The target was Penitrem biosynthesis cluster 1 protein I, from Penicillium.

Target sequence: MSSFKSQCEIIIDKPAHVVYDFVTTVSNWIGIHPACKGIEGDDGLDKEATVGLRFTETIDVRGWVFQCHWEVRKMVKDQYFEFSLPTDFILPPVYNTIITYIFDPIGDNKTRFIRTMINCTNADATPEQKADFADTDMHTDYLNAVKARLEMS

Starting minibinder sequence: MSLAEQARILLKELEDVGLISGMASLFAENLISGGESPDPRIRRRVEGPLRSFIRQAREKLEAYRAQ

In silico complex, binder last:
Amino acid sequence: MSSFKSQCEIIIDKPAHVVYDFVTTVSNWIGIHPACKGIEGDDGLDKEATVGLRFTETIDVRGWVFQCHWEVRKMVKDQYFEFSLPTDFILPPVYNTIITYIFDPIGDNKTRFIRTMINCTNADATPEQKADFADTDMHTDYLNAVKARLEMS
Amino acid sequence: MSLAEQARILLKELEDVGLISGMASLFAENLISGGESPDPRIRRRVEGPLRSFIRQAREKLEAYRAQ
Repeated sequence: MSSFKSQCEIIIDKPAHVVYDFVTTVSNWIGIHPACKGIEGDDGLDKEATVGLRFTETIDVRGWVFQCHWEVRKMVKDQYFEFSLPTDFILPPVYNTIITYIFDPIGDNKTRFIRTMINCTNADATPEQKADFADTDMHTDYLNAVKARLEMS
Repeated sequence: MSLAEQARILLKELEDVGLISGMASLFAENLISGGESPDPRIRRRVEGPLRSFIRQAREKLEAYRAQ
């Protein structure tokens, strides 16, 4: 079993609780980045998520439209937000995908906003697959979209 | 030919000409694996997504070959 990790971060000129509240309210993702085409799921998408909340994101992945199914796994108020594939969606060669957000305060008015993605698989990755997982441009664009939205208000 | 068999053939063609890679190819492989599942509930769940992938794949391959 192998795992692949990508990580990116930005500084947002807002307190950690502001960034956390925005990101953990899943309906806020719609319209942030063109890649996020829609979000559907359980009741509660319009407020702070809770552990066990399930939702489906329609995404554009390098010019391909797919659906991604998520379940909230762990939350620590104003600090940490984690979601991954529901157990019944974990299929070879990918057994799980885990998305983690960290909201690290910098003084009173800034947040170090960190996104980590981990993919767990039985397959050996090709050099091309490793390079694609290491390329964080798509993920950094998402973080910048959150920054832009929060700093405009 | 099943949706999963059609999709696997198309995925190979796309990879051979460089039209799909990395994360997108893993999303496609997951759908195909679902279509190959012995569990009919999983196979039904991925029918729509597999038809969508097949349609997208055929459109991209057709455009590539017309160049």

All structures and outcomes were computed rather than measured, so every effect on binding is a prediction.

With L26F+K60M, the binder's predicted hold on the target was about unchanged. On helix 2, L26 had rested against target F133, and the larger F26 also reached V94, T121 and Q129. On helix 3, M60 still lay against target W64 but lacked the amine that had hydrogen-bonded to the target's G63 backbone. Gain and loss may have cancelled, and the starting design was kept.

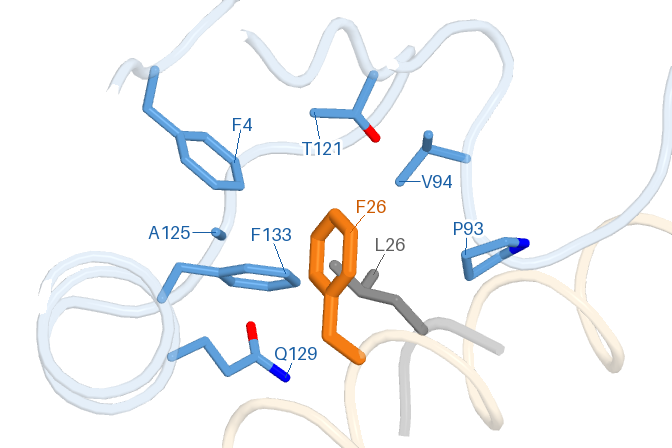
L26F beside target V94, T121, Q129 and F133, with the old side chain gray, the new one orange and target residues blue. Dashes in these pictures mark polar contacts in a single prediction; the discussion ignores those that don't recur across predictions.

Predicted affinity after A24Q+Q56A stood far below that of the starting design. Both original residues had touched target W64, and binder Q56 had also hydrogen-bonded to the target's V65 backbone, which an alanine side chain cannot do. Glutamine may have crowded the small space at binder position 24, but the candidate could not be placed reliably enough to tell.

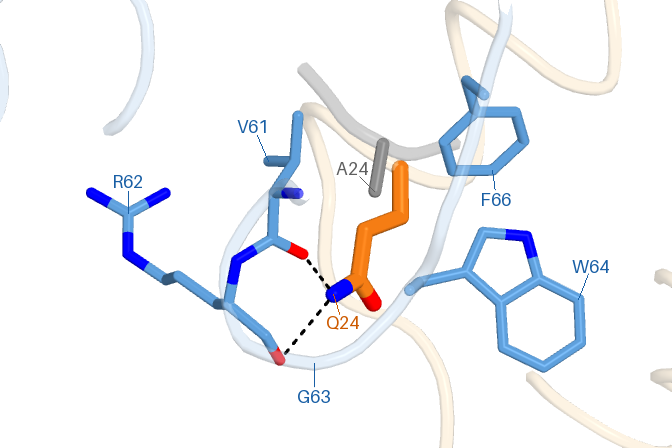
A24Q near target V61, W64 and F66.

For I20A+F27K+F53W, the modeled interface bound worse. Binder F27 on helix 2 had covered target I59, V61, F66 and C68, whereas K27 reached only F66 and brought a charge to a nonpolar patch. In the preceding loop, A20 nearly lost target W64, while W53 on helix 3 kept target W64 and F66. Reduced hydrophobic burial was a plausible cost.

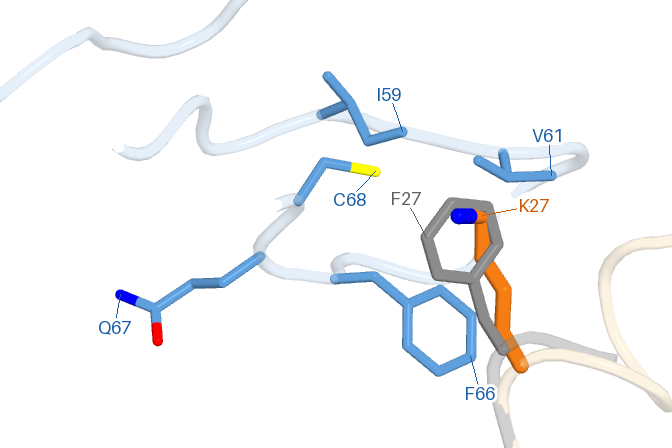
F27K with target I59, V61, F66 and C68.

The takeaway for L19R+Q56H was that predicted binding deteriorated. The backbone of binder loop residue L19 had hydrogen-bonded to target W64, but R19 only grazed it. H56 stayed on target W64 while losing both the packing and the hydrogen bond at V65. New bonds from binder S21 and G22 to target D132 apparently did not compensate.

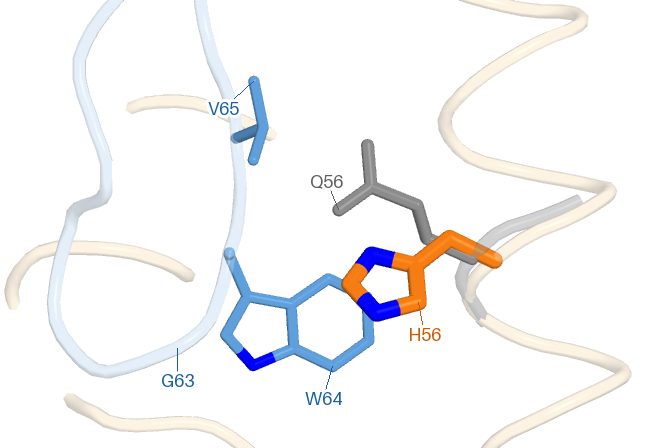
Q56H beside target G63, W64 and V65.

When A28L+G34E+Q56Y was present, the binder's hold was predicted to loosen greatly, and no dependable arrangement emerged. On helix 2, A28 had only brushed target F66, and G34 had no lasting partner. Replacing binder Q56 may again have cost the bond to target V65, although the added bulk and charge on helix 2 were also suspects.

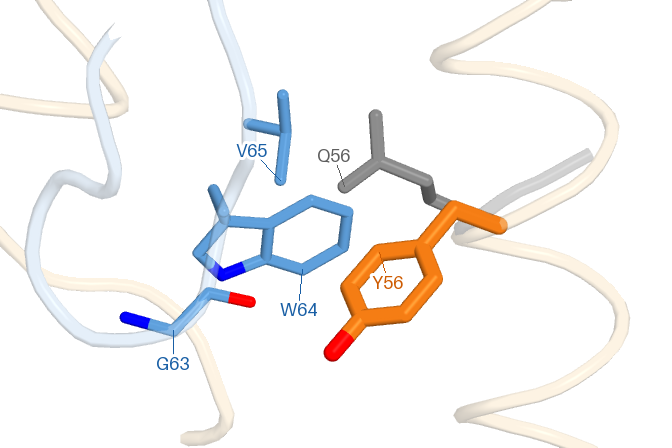
Q56Y, laid onto the earlier design's pose, with target G63, W64 and V65.

With G22K+K60W, the predicted hold loosened sharply, leaving the binder's placement uncertain. Binder G22 had sat just before helix 2, skimming target Q129 and D132, and lysine may have restricted a turn that glycine allowed. Tryptophan was probably also a poor substitute for the slender binder K60, which had run along target W64 to bond with G63.

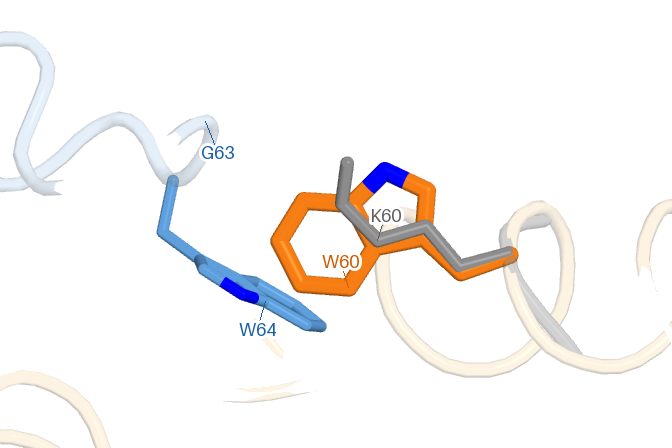
K60W, superimposed on the earlier design's pose, near target G63 and W64.

Computed affinity after R45W+Q56V fell below that of the starting design. On helix 3, W45 kept target F89 and added H69, but gave up arginine's hydrogen bond to the D88 backbone. V56 retained only target W64, and binder K60 lost its bond to target G63. Extra packing elsewhere did not seem to repay these polar losses.

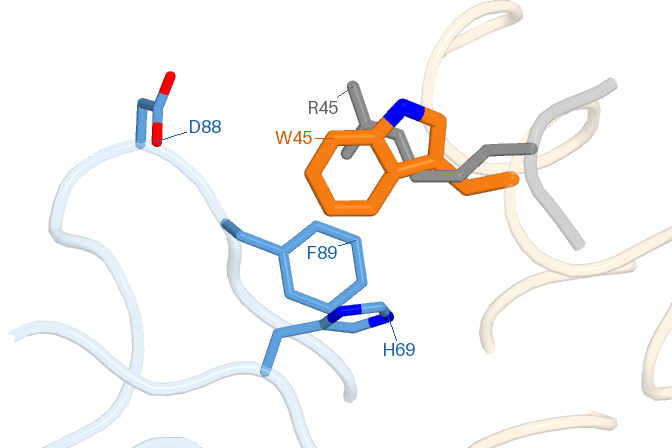
R45W among target H69, D88 and F89.

The I42Y+K60E candidate was predicted to bind about as well as the start and was not kept. On helix 3, I42 had touched target L91; Y42 added F89, and helix 2 gained packing too. E60 stayed on target W64 without the G63 bond, and binder R45 lost its bond to target D88. The trade may have been roughly even.

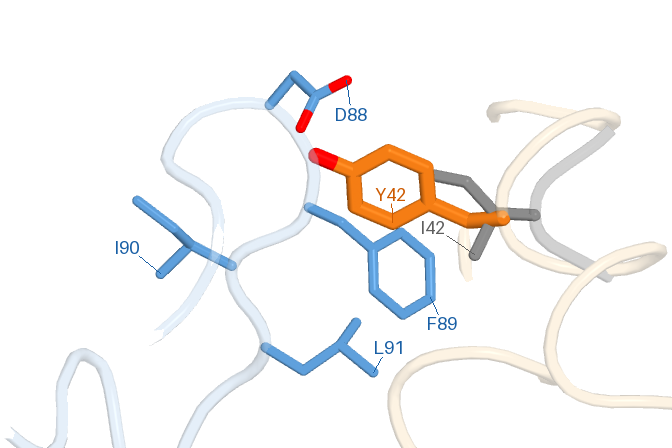
I42Y next to target F89 and L91.

For A28L+E29P, the takeaway was a steep decline in predicted binding. Neither new residue engaged the target consistently. Binder L19 lost its hydrogen bond to target W64, binder A24 left that same ring, and binder F27 traded target F66 for F133. Proline lacks the backbone NH that a helix uses, so it may have distorted helix 2, though the leucine could also have contributed.

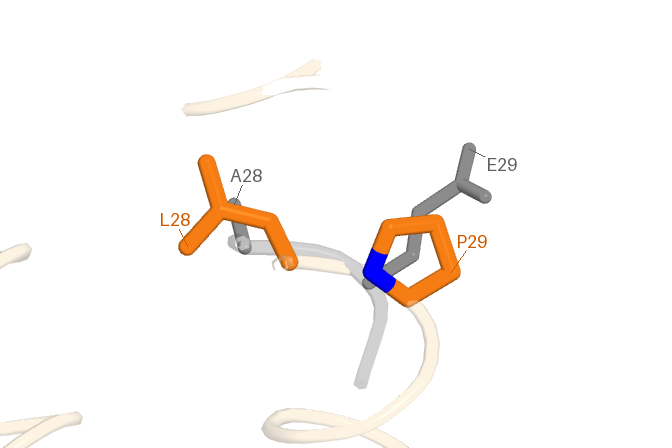
A28L+E29P, with the old binder laid onto the new pose and no target residue close enough to draw.

Once L14Y+E29I+K60V was in place, the expected hold weakened greatly, and the model gave no trustworthy complex. Binder L14 on helix 1 and K60 had both flanked target W64, while binder E29 had no steady partner. Valine could not reproduce lysine's hydrogen bond, and tyrosine may have overfilled the site, but neither explanation was isolated.

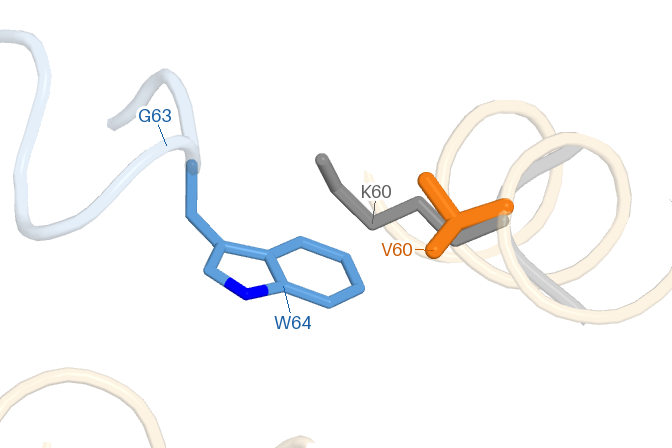
K60V, laid onto the earlier design's pose, beside target G63 and W64.

With F27L+I42N, the predicted hold tightened. L27 kept target F66 but gave up the phenylalanine's contacts with I59, V61 and C68. N42 touched target L91 as isoleucine had, and binder A28 settled against target F66. The contacts did not readily explain the gain; perhaps a smaller, still nonpolar residue let helix 2 sit closer. This candidate became the best design so far, and both swaps were carried forward.

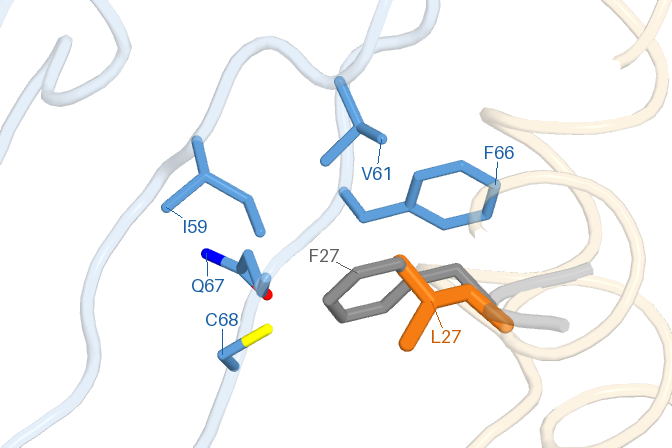
F27L with target I59, V61, F66 and C68.

Modeled affinity after S21A+L26F stood far below that of the best design so far. Binder S21 had lightly touched target D132 from the loop, and binder L26 had lain on target P93 and F133. The candidate found no reliable binding position, so there were no new contacts to explain the drop.

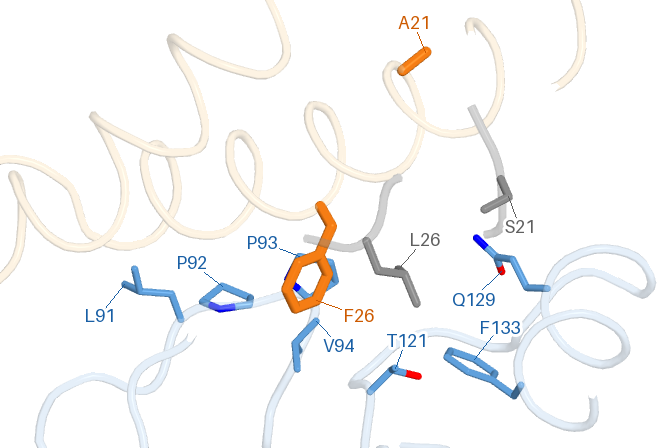
S21A+L26F, superimposed on the earlier design's pose, near target P93, V94, Q129 and F133.

For M23L+L27Y+A57W, the computed interface bound far worse, and the binder sat differently. Binder M23 had reached from helix 2 to target V61, M117, N119 and F133; L23 instead met H69 and P86. Binder position 27 moved from target F66 to F89 and L91, and position 57 on helix 3 left target W64. The larger rings may not have fitted the original site, or methionine's flexible reach may have been missed.

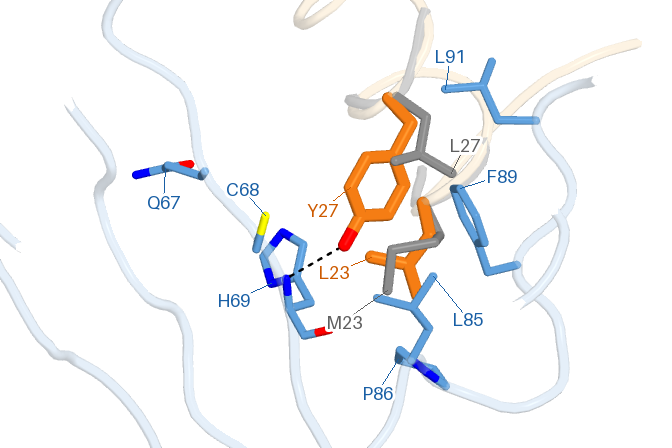
M23L+L27Y, with the old binder laid onto the new pose, near target H69, P86, F89 and L91.

The verdict on G22K+P49L+F53I was much weaker predicted binding, again in a different pose. Binder F53 had bridged target W64 and F66, whereas I53 merely grazed P92. Binder position 49 went from skimming target Q67 to resting on V94, and K22 found no lasting partner. Losing the aromatic bridge was a plausible cause, but replacing glycine and proline could also have reshaped the backbone.

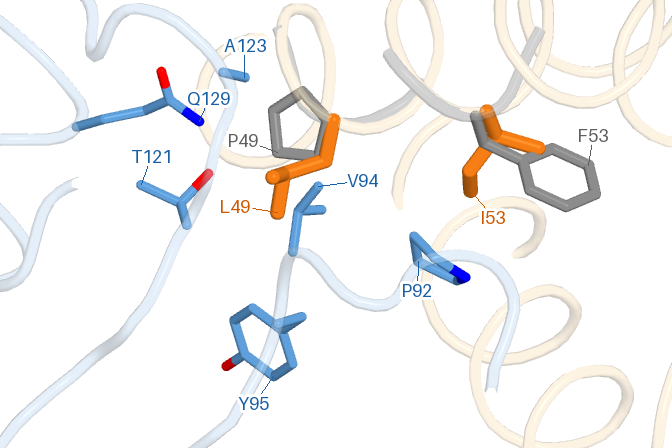
P49L+F53I, with the old binder laid onto the new pose, near target P92, V94 and Y95.

With A28V+L31F+R45K present, the hold was expected to loosen. These swaps preserved their contacts: V28 and F31 on helix 2 met target F66, and K45 kept target F89 and the D88 backbone bond. Elsewhere, binder L26 left target F133 and binder S33 lost a hydrogen bond to target P92, while new bonds formed to target Q129 and T121. Extra bulk against target F66 may have nudged helix 2 into a poorer position.

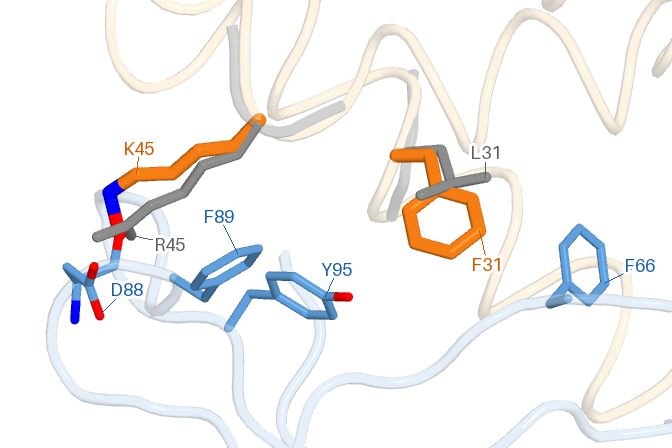
L31F+R45K, with the old binder laid onto the new pose, beside target F66, D88, F89 and Y95.

With M1R+S21A+S25Y, the modeled hold tightened. Where S21 had only brushed target D132, A21 packed against E128. Y25 made a glancing contact with target Q129, and binder position 1 remained off the interface. Binder L26 gained target Y95 and T121, while binder M23 exchanged target V61 and M117 for packing on D132. The loop and helix 2 may have settled more favorably, though no single swap could be credited. All three were carried forward.

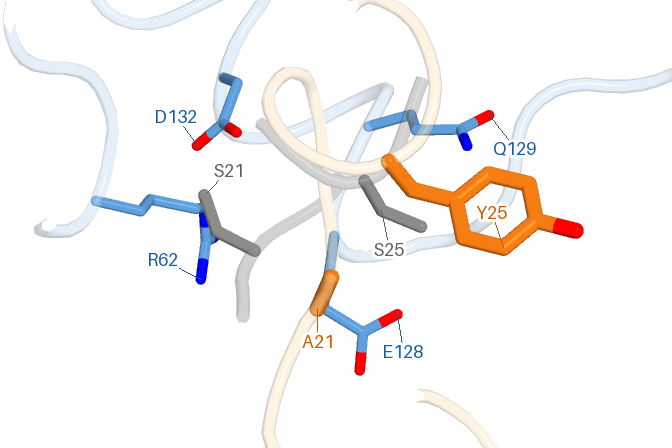
S21A+S25Y near target E128, Q129 and D132.

Predicted affinity after L26F+G34L rose above that of the best design so far, and both swaps were kept. F26 offered a broader surface to the same target residues as leucine: Y95, T121, Q129 and F133. Farther along helix 2, L34 leaned on target F89, which glycine had hardly reached, and binder M23 regained target V61 and M117. Because L26F had also appeared in a level candidate and a far worse one, any benefit from it probably depended on its surroundings.

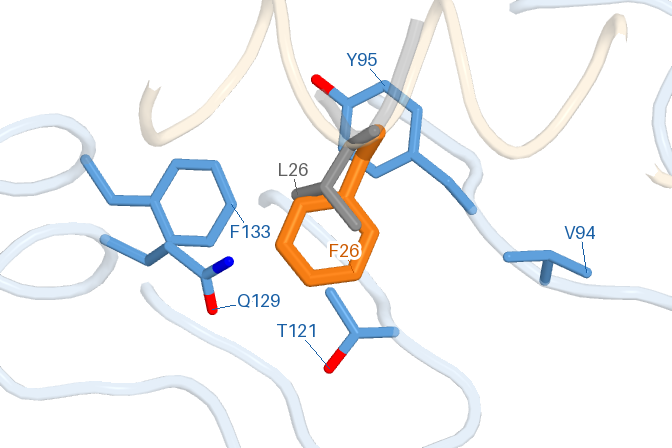
L26F among target Y95, T121, Q129 and F133.

The L14Y+A24F candidate bound far worse in the prediction. Both new rings still touched target W64, and F24 added F66. However, binder L19 lost its backbone bond to target W64, and binder A21 came away from target E128 and Q129. The added bulk appeared to have displaced the binder's loop.

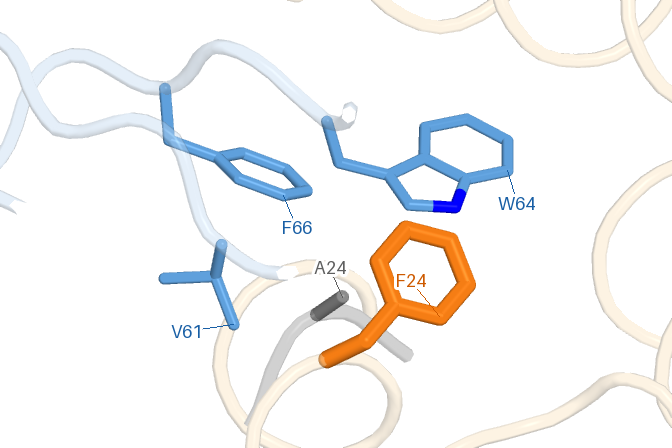
A24F beside target V61, W64 and F66.

The takeaway for N42S+K60R was that predicted binding deteriorated greatly. R60 preserved lysine's contact with target W64 and its bond to G63, while S42 grazed target L91 where N42 no longer had a steady partner. Binder A21 lost target E128 and Q129, and binder F26 traded target Q129 for N119. Contacts at the swapped positions did not explain so large a fall.

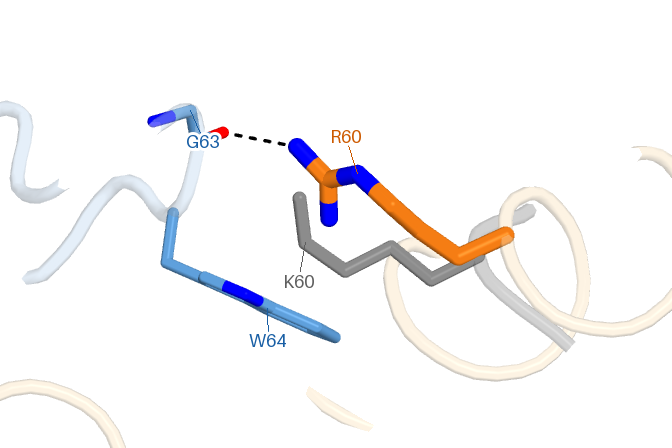
K60R next to target G63 and W64.

The best design overall carried M1R+S21A+S25Y+L26F+F27L+G34L+I42N and was predicted to bind far better than the start.

Final sequence: RSLAEQARILLKELEDVGLIAGMAYFLAENLISLGESPDPRNRRRVEGPLRSFIRQAREKLEAYRAQ

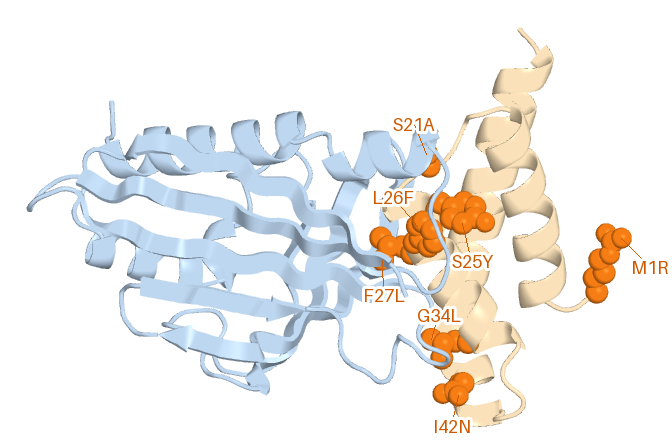
The whole final complex, with the target pale blue, the binder pale orange and side chains that differ from the start as orange spheres.

The predictions favored a binder that enclosed target W64 with nonpolar L14, I20 and F53 and small A24 and A57, and covered target F66 with L27, A28, L31 and F53. Hydrogen bonds framed this patch. The side chains of binder R45, Q56 and K60 reached the target backbone at D88, V65 and G63, and the backbones of binder L19 and M23 bonded to target W64 and D132. The favored interface also set a small A21 against target E128 and Q129, a flexible M23 and an aromatic F26 around target Y95, and a hydrophobic L34 on target F89.

Since swaps always came in groups, the cautions were inferences. The predictions disfavored candidates with more bulk at binder positions 14, 24, 28 or 57, lysine at 22 or 27, proline within helix 2, or any tested replacement of Q56. They tended to reward modest hydrophobic adjustments along helix 2 and its preceding loop that left the fit around target W64 and the hydrogen bonds intact.